Biochemist: The target is a carrier domain-containing protein from Actinomycetes: MSDDVISTVTGIVAGEFGLPAADIGPDVDLGSLEGADSVKVLRAVAKIERTYDIELEDDQVFGLKTVRDAATLVVATLAEKEPSGGGR

The starting nanobody, numbered sequentially along its chain, is: QVQLQESGGGLVQAGGSLRLSCTTSGFTFSIHTLSWFRQAPGEEREFVGAIIVSKGSTYYADSVKGRFTISRDNAKNTFYLQMNSLKTEDTAVYYCAALTSPFLIGVSPYWYDYWGQGTQVTVSS

Predicted structure:
Amino acid sequence: MSDDVISTVTGIVAGEFGLPAADIGPDVDLGSLEGADSVKVLRAVAKIERTYDIELEDDQVFGLKTVRDAATLVVATLAEKEPSGGGR
Amino acid sequence: QVQLQESGGGLVQAGGSLRLSCTTSGFTFSIHTLSWFRQAPGEEREFVGAIIVSKGSTYYADSVKGRFTISRDNAKNTFYLQMNSLKTEDTAVYYCAALTSPFLIGVSPYWYDYWGQGTQVTVSS
Repeated sequence: MSDDVISTVTGIVAGEFGLPAADIGPDVDLGSLEGADSVKVLRAVAKIERTYDIELEDDQVFGLKTVRDAATLVVATLAEKEPSGGGR
Repeated sequence: QVQLQESGGGLVQAGGSLRLSCTTSGFTFSIHTLSWFRQAPGEEREFVGAIIVSKGSTYYADSVKGRFTISRDNAKNTFYLQMNSLKTEDTAVYYCAALTSPFLIGVSPYWYDYWGQGTQVTVSS
């Protein structure tokens, strides 16, 4: 997992939740965070989609618990959108 | 103002089957997701499975996938958890829960607005 994707996603979530990025561990359940709110999570998802120019499916979003989950989805989605070099 | 009531819990031998029911009432048109969670003594509530009301899509925890099935009877305002091939580790209090926001992540118990009182399932060896 790229640490720069985790860092970027953490910053987006921190901004929407109004928390310091350092308080958001990559494996922490987002619902357990102070001030957690489903609207904040959906806004964070929308900002992630815009930041990376990607679209996450509803079932992928349903299953998210953590920043690491979101970062994993970003990396996988980017790989489908812009496949790396072997065989292109 | 959504009310949820579970039924169908009980004692069953390992390898057996049991069907839980959750009856919904109140502002049921506002429900986006209906889910089952379970809690064993000394554990946190664990996601079991869910149905997205508008789509009929279902989601299951890996530990129950292939053994448990969620279905819904709109005419009765009831959704079900069919539990097959039960194991002793399935022993828990089972809860139904409702999520009324259309924008939520659904596998964490922290997001659910309404909960039933729970029904005990005990799987004996």

Structural biologist: Every structure and binding outcome here is predicted, not measured.

Biochemist: What does L104P+I105L+Y110L do in the binder's CDR3?

Structural biologist: L104 grazes target L42 and F62, I105 sits against target V41, V61 and L64, and Y110 covers target D29, G31 and S32. The variant is expected to bind about as well, so the start remains the working design. Both new leucines keep the old partners, suggesting that position 110 needs no aromatic ring.

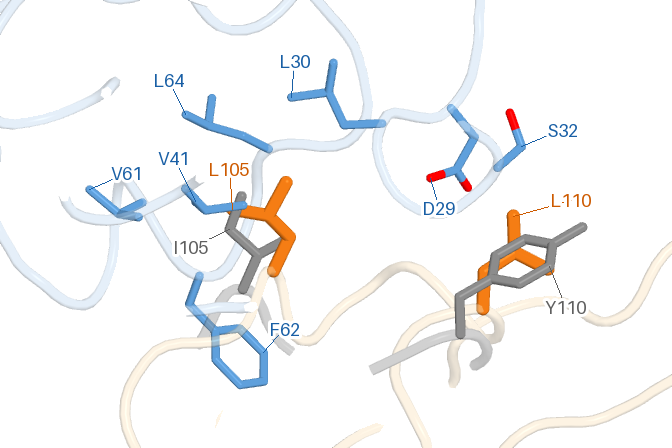
I105L and Y110L beside target D29, S32, V41, V61 and L64, with old side chains gray, new ones orange and target residues blue. Each close-up shows one of several predicted models, with close polar atoms joined by dashes; the text follows the consensus of the predictions, so the two can differ.

Biochemist: And I52V+L104N+V107S+Y110L?

Structural biologist: Besides revisiting 104 and 110, this changes CDR2's I52, on target F62, and CDR3's V107, on target F62, G63 and K65. A weaker binder is expected. No reliable pose emerges; less hydrophobic cover around F62 is one possible cause.

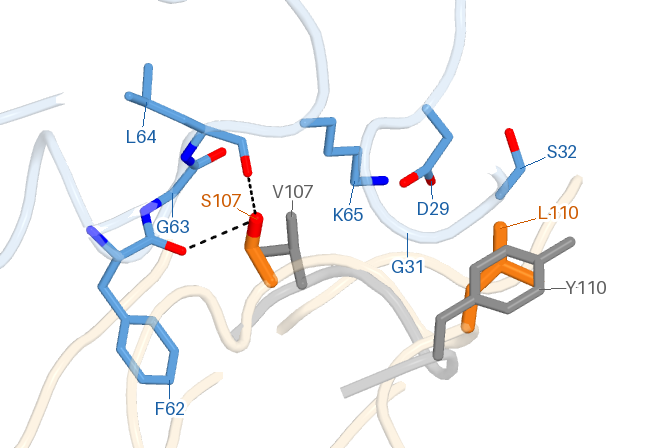
V107S and Y110L near target D29, S32, F62, G63 and K65.

Biochemist: What about F103L alone?

Structural biologist: F103, in CDR3, only brushes target S38 and L42. Predicted binding is essentially unchanged, and the mutation is not kept. Leucine rests against S38, so the ring seems dispensable.

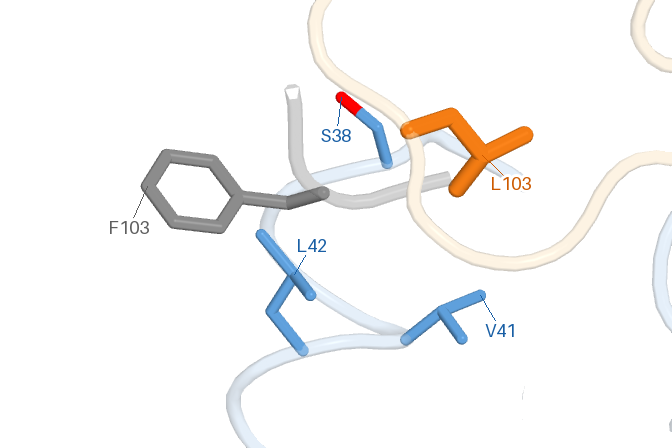
F103L beside target S38, V41 and L42.

Biochemist: How does I105T fare?

Structural biologist: I105 meets the target's hydrophobic patch of V41, V61 and L64. The variant is expected to be a comparable binder, and isoleucine stays. Threonine loses V41 but holds the other two, perhaps because its branched shape partly mimics isoleucine.

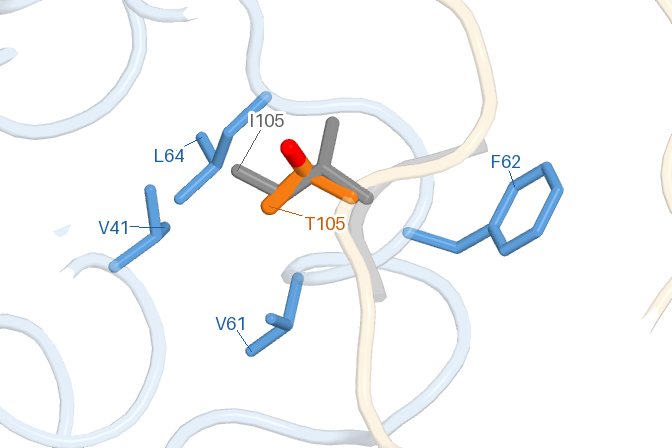
I105T among target V41, V61, F62 and L64.

Biochemist: What happens with W111G?

Structural biologist: This CDR3 tryptophan spans target L30, G31, A36, D37 and V41. Without it, the nanobody is expected to be a weaker binder and cannot be placed confidently. Glycine has no side chain, so that broad packing surface is presumably lost.

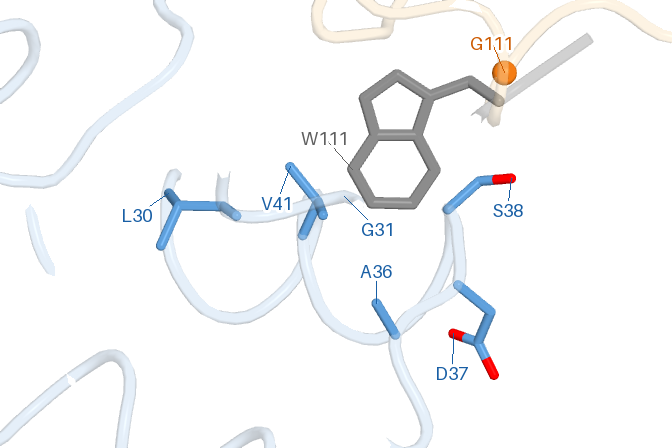
W111G with target L30, G31, A36, D37 and V41.

Biochemist: And T33F+I52L+Y59V+G106Y, across all three CDRs?

Structural biologist: All four original residues contact target F62, G106 through a hydrogen bond between backbones, and Y59 also meets target D59. This is expected to be a much weaker binder. There is no dependable pose. Two added rings may crowd F62, though no single mutation can be blamed.

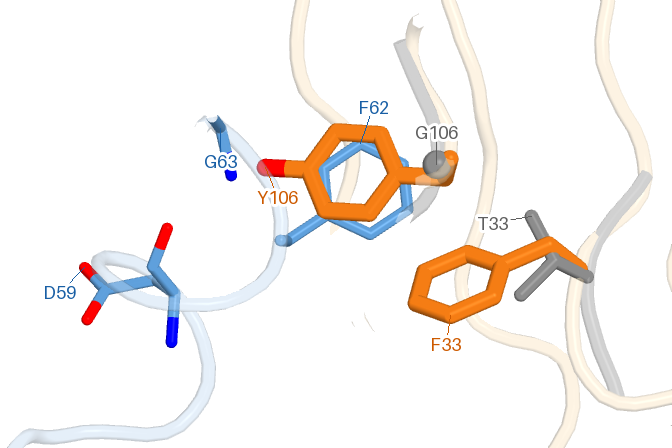
G106Y and T33F, laid onto the earlier design's pose, near target D59, F62 and G63.

Biochemist: What comes of Y59H+S101T+F103T+I105F?

Structural biologist: Y59 lies against target D59 and F62, S101 and F103 skim target S38, and I105 occupies the hydrophobic patch. Expected binding stays about level, so none is adopted. Histidine keeps tyrosine's partners, while F105 additionally reaches target L30 and K65. The patch apparently has room for a ring, but wider contact brings no net gain in this combination.

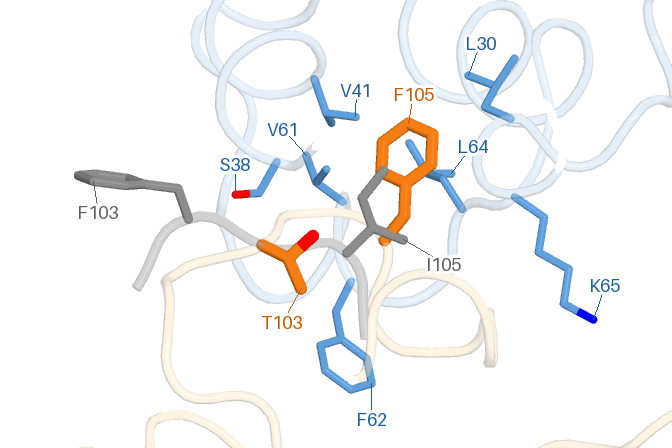
I105F and F103T with target L30, S38, V41, V61, L64 and K65.

Biochemist: What about P102D?

Structural biologist: P102, in CDR3, has no consistent contact with the target. The variant is expected to be neither stronger nor weaker, and the working design stands. Aspartate just grazes target L42, so its charge probably has little to engage.

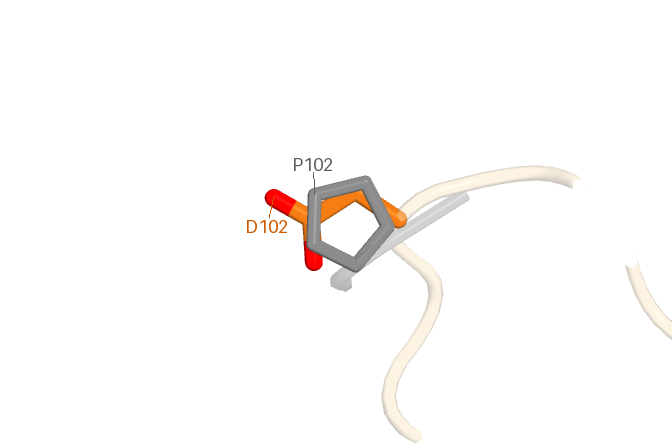
P102D, with no target residue close enough to be drawn.

Biochemist: And F103R+G106W+W111S?

Structural biologist: F103 touches the target lightly, G106 bonds to the backbone of target F62, and W111 covers the surface around target A36. The prediction is a far weaker binder, with no trustworthy placement. Losing W111 already hurts alone, and bulk at 106 may compound that.

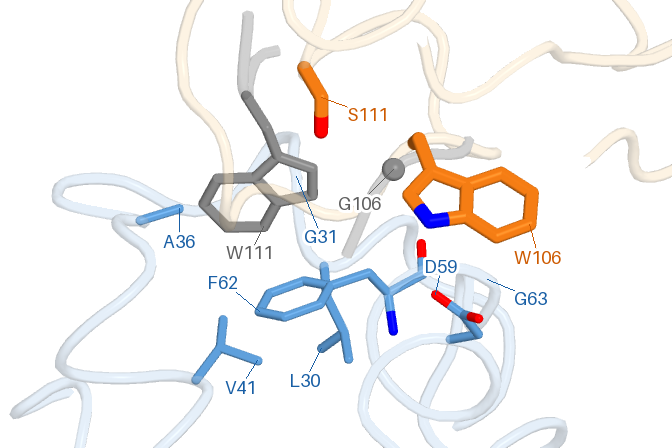
W111S and G106W near target L30, A36, V41, F62 and G63.

Biochemist: What does T33W do?

Structural biologist: T33, in CDR1, rests against target F62. Tryptophan here is expected to make a weaker binder. The pose becomes uncertain, plausibly because so large a ring cannot fit beside F62.

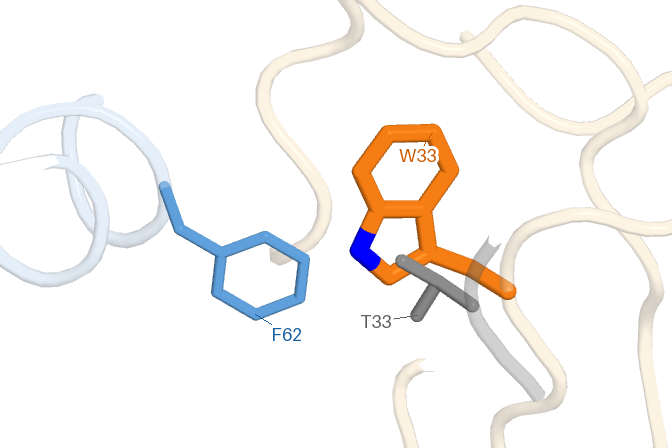
T33W next to target F62.

Biochemist: How about S101A+P102D+I105L+Y110L?

Structural biologist: S101 brushes target S38, P102 lacks a steady partner, I105 sits on the hydrophobic patch, and Y110 covers target D29, G31 and S32. Together, the mutations are expected to give a stronger binder, which becomes the working design. L110 keeps its predecessor's partners, L105 retains target V41 and L64, and binder S108 gains packing against target K65. These small shifts don't clearly explain the gain. Only S101A is previously untried, but it is not isolated.

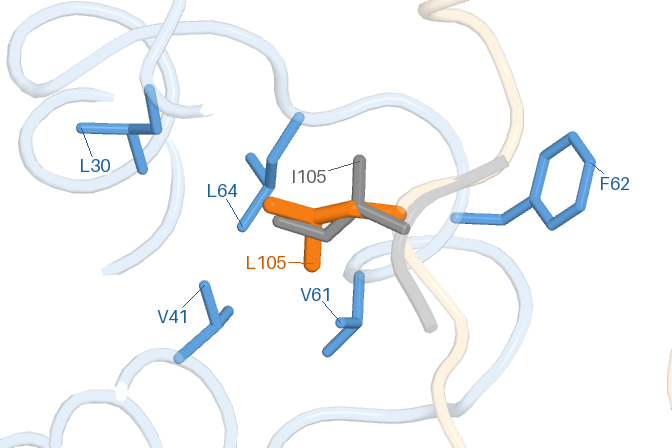
I105L among target L30, V41, V61, F62 and L64.

Biochemist: From there, what does A101G+L104Y+L105P do?

Structural biologist: A101 skims target S38, L104 now meets target D58 and V61, and L105 contacts target V41 and L64. A much weaker binder is expected, without a credible pose. Proline restricts the backbone while glycine loosens it, so CDR3 may lose its shape.

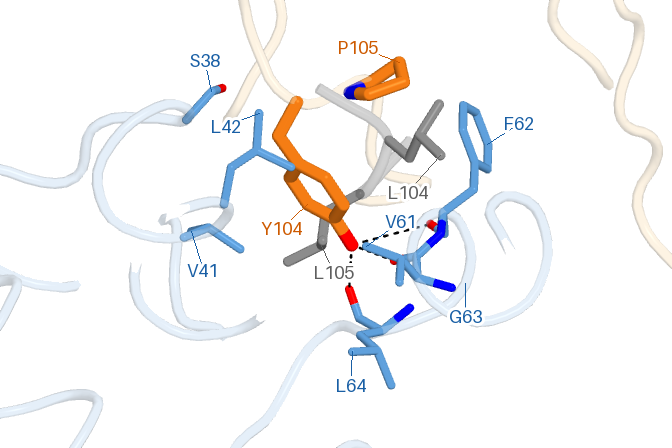
L104Y and L105P near target S38, V41, L42, V61 and L64.

Biochemist: And L105A by itself?

Structural biologist: That shortens the side chain lying on target V41 and L64. The result is expected to be a weaker binder, and its placement is unresolved. Since threonine and phenylalanine are tolerated in earlier trials, alanine is probably just too small to fill the patch.

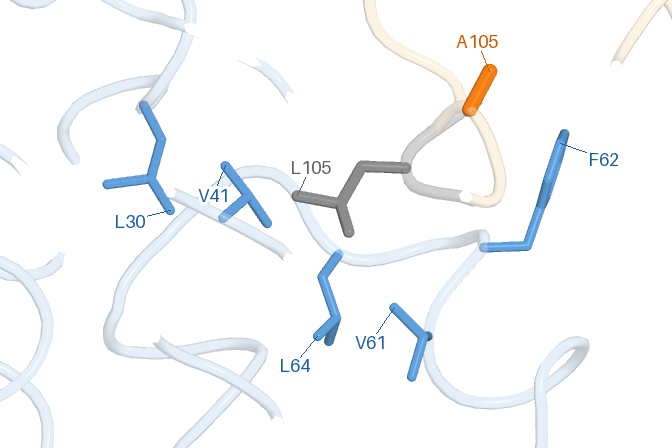
L105A facing target L30, V41, V61 and L64.

Biochemist: What about L99A+F103L+L104Y?

Structural biologist: L99, in CDR3, has no steady target contact. In the working design, F103 lies on target S38 and V41, and L104 on target D58 and V61. This variant is expected to be a much stronger binder, and all three mutations carry forward.

Y104 now packs against target S38 and L42, while L103 makes only light contact. Binder Y59 gains target D58, although binder T33 and I52 leave target F62. The loop may settle into a better fit, but tyrosine cannot take sole credit: it comes with two other changes here, and also appears in the unfavorable trial with L105P.

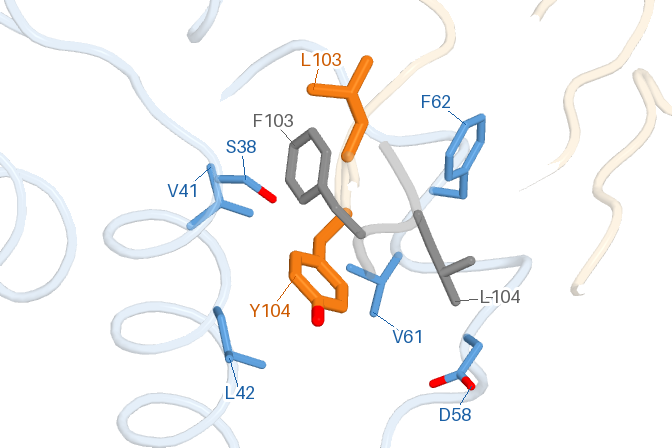
L104Y and F103L with target S38, V41, L42, D58, V61 and F62.

Biochemist: How does Y59L+L103M+Y104F+L105F compare?

Structural biologist: Y59 contacts target D58, D59 and F62, and L103 grazes target S38 and F62. Y104 meets target S38 and L42, and L105 now touches target L30, V41, V61 and L64. The combination is expected to be a far weaker binder and is dropped. L59 loses D58, M103 moves onto target L42, D58 and V61, and F104 makes only glancing contacts. Binder D102 also loses a backbone hydrogen bond to S38. F105 keeps leucine's partners, so the cost more likely lies at 59 or in the rearranged loop.

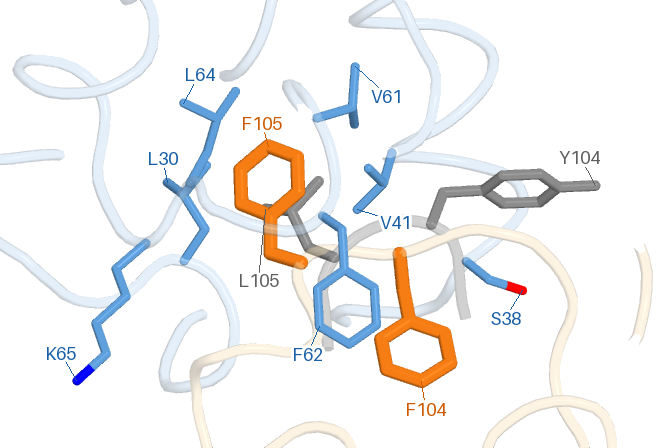
L105F and Y104F near target L30, S38, V41, V61 and L64.

Biochemist: And L105I?

Structural biologist: This restores the starting residue where leucine touches target L30, V41, V61 and L64. It is expected to yield a stronger binder and joins the working design. Isoleucine keeps all but L64, so the contacts don't explain the gain. Branching nearer the backbone may suit the remodelled loop.

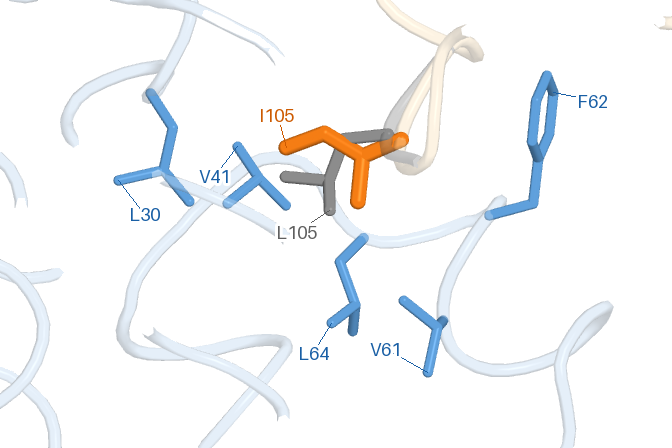
L105I among target L30, V41, V61, F62 and L64.

Biochemist: What happens with G106Q?

Structural biologist: G106 makes the backbone hydrogen bond to target F62. With glutamine, a much weaker binder is expected, and no convincing complex forms. The close backbone approach probably leaves little room for a side chain, consistent with the combinations carrying tyrosine or tryptophan here.

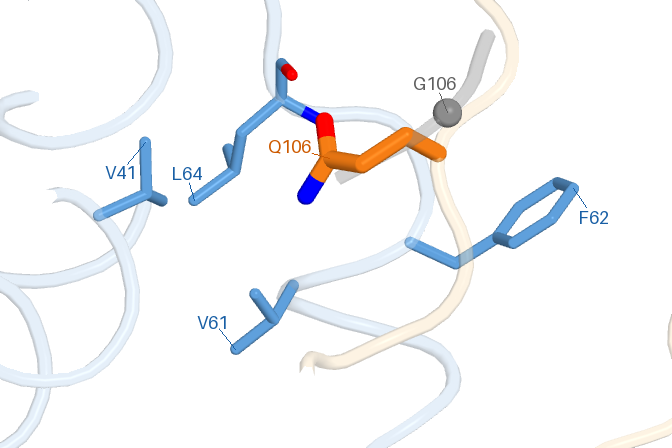
G106Q beside target V41, V61, F62 and L64.

Biochemist: What about Y59W+D102H+Y112V?

Structural biologist: Y59 lies against target D58, D59 and F62, D102 has its backbone bond to target S38, and CDR3's Y112 brushes F62. This is expected to be a far weaker binder. Tryptophan might crowd the site, but with three mutations and no reliable pose, the cause stays open.

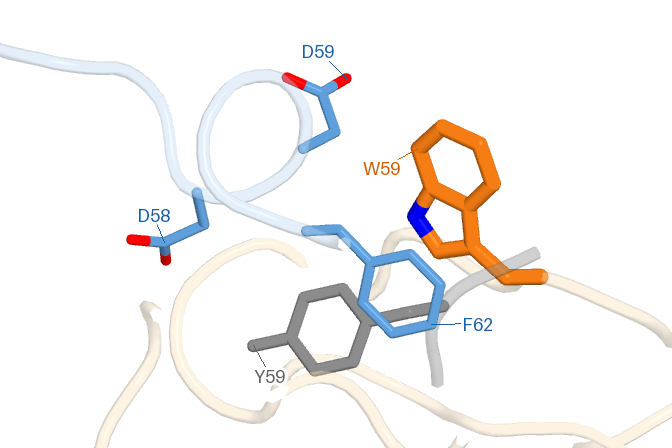
Y59W near target D58, D59 and F62.

Biochemist: And Y104G?

Structural biologist: Y104 packs against target S38 and L42 and makes a backbone hydrogen bond to S38. Removing its side chain is expected to leave a much weaker binder. The pose is uncertain; glycine likely sacrifices the packing and loosens the backbone that makes the bond.

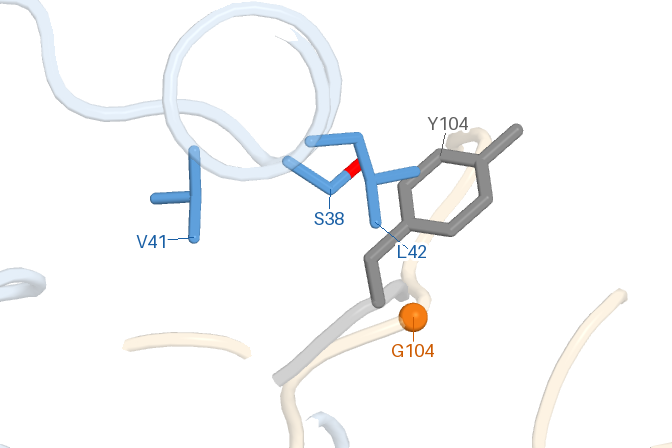
Y104G beside target S38, V41 and L42.

Biochemist: Which design comes out best overall?

Structural biologist: The one carrying L99A+S101A+P102D+F103L+L104Y+Y110L, with I105 restored. It has a confidently modelled interface and is expected to be a much stronger binder than the start: QVQLQESGGGLVQAGGSLRLSCTTSGFTFSIHTLSWFRQAPGEEREFVGAIIVSKGSTYYADSVKGRFTISRDNAKNTFYLQMNSLKTEDTAVYYCAAATADLYIGVSPLWYDYWGQGTQVTVSS

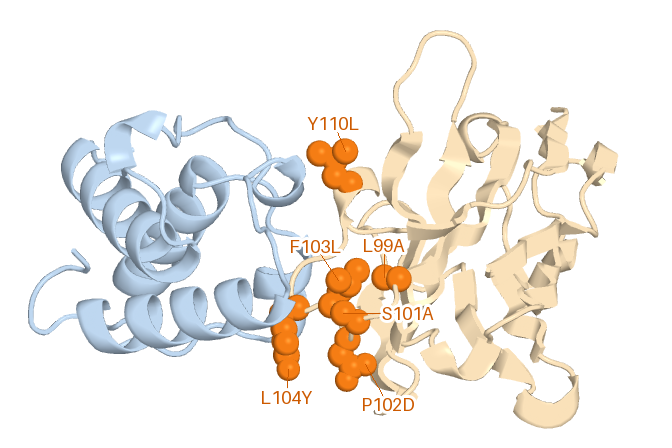
The whole final complex, with the target pale blue, the binder pale orange and side chains that differ from the start as orange spheres.

Biochemist: So what does this target want from a binder?

Structural biologist: The predictions favor a largely hydrophobic CDR3 anchored by backbone hydrogen bonds. They prefer glycine at 106 against target F62, tryptophan at 111 over the surface around target A36, and tyrosine at 104 on target S38 and L42. Position 105 needs enough nonpolar bulk for the patch around target V41 and V61, with isoleucine preferred to leucine in the final loop. Leucine suffices at 103 and 110.

Binder F47, A50, Y59 and V107 surround target F62. Polar contacts complete the interface: binder S108 hydrogen-bonds to target D29, and the binder's own framework K65 forms a salt bridge with target D59.

The predictions argue against bulky residues at 33 or 106 and against stripping the side chains from 104, 105 or 111. Proline at 105 and replacing Y59 with valine, leucine or tryptophan also look risky, though that evidence comes only from combined mutations.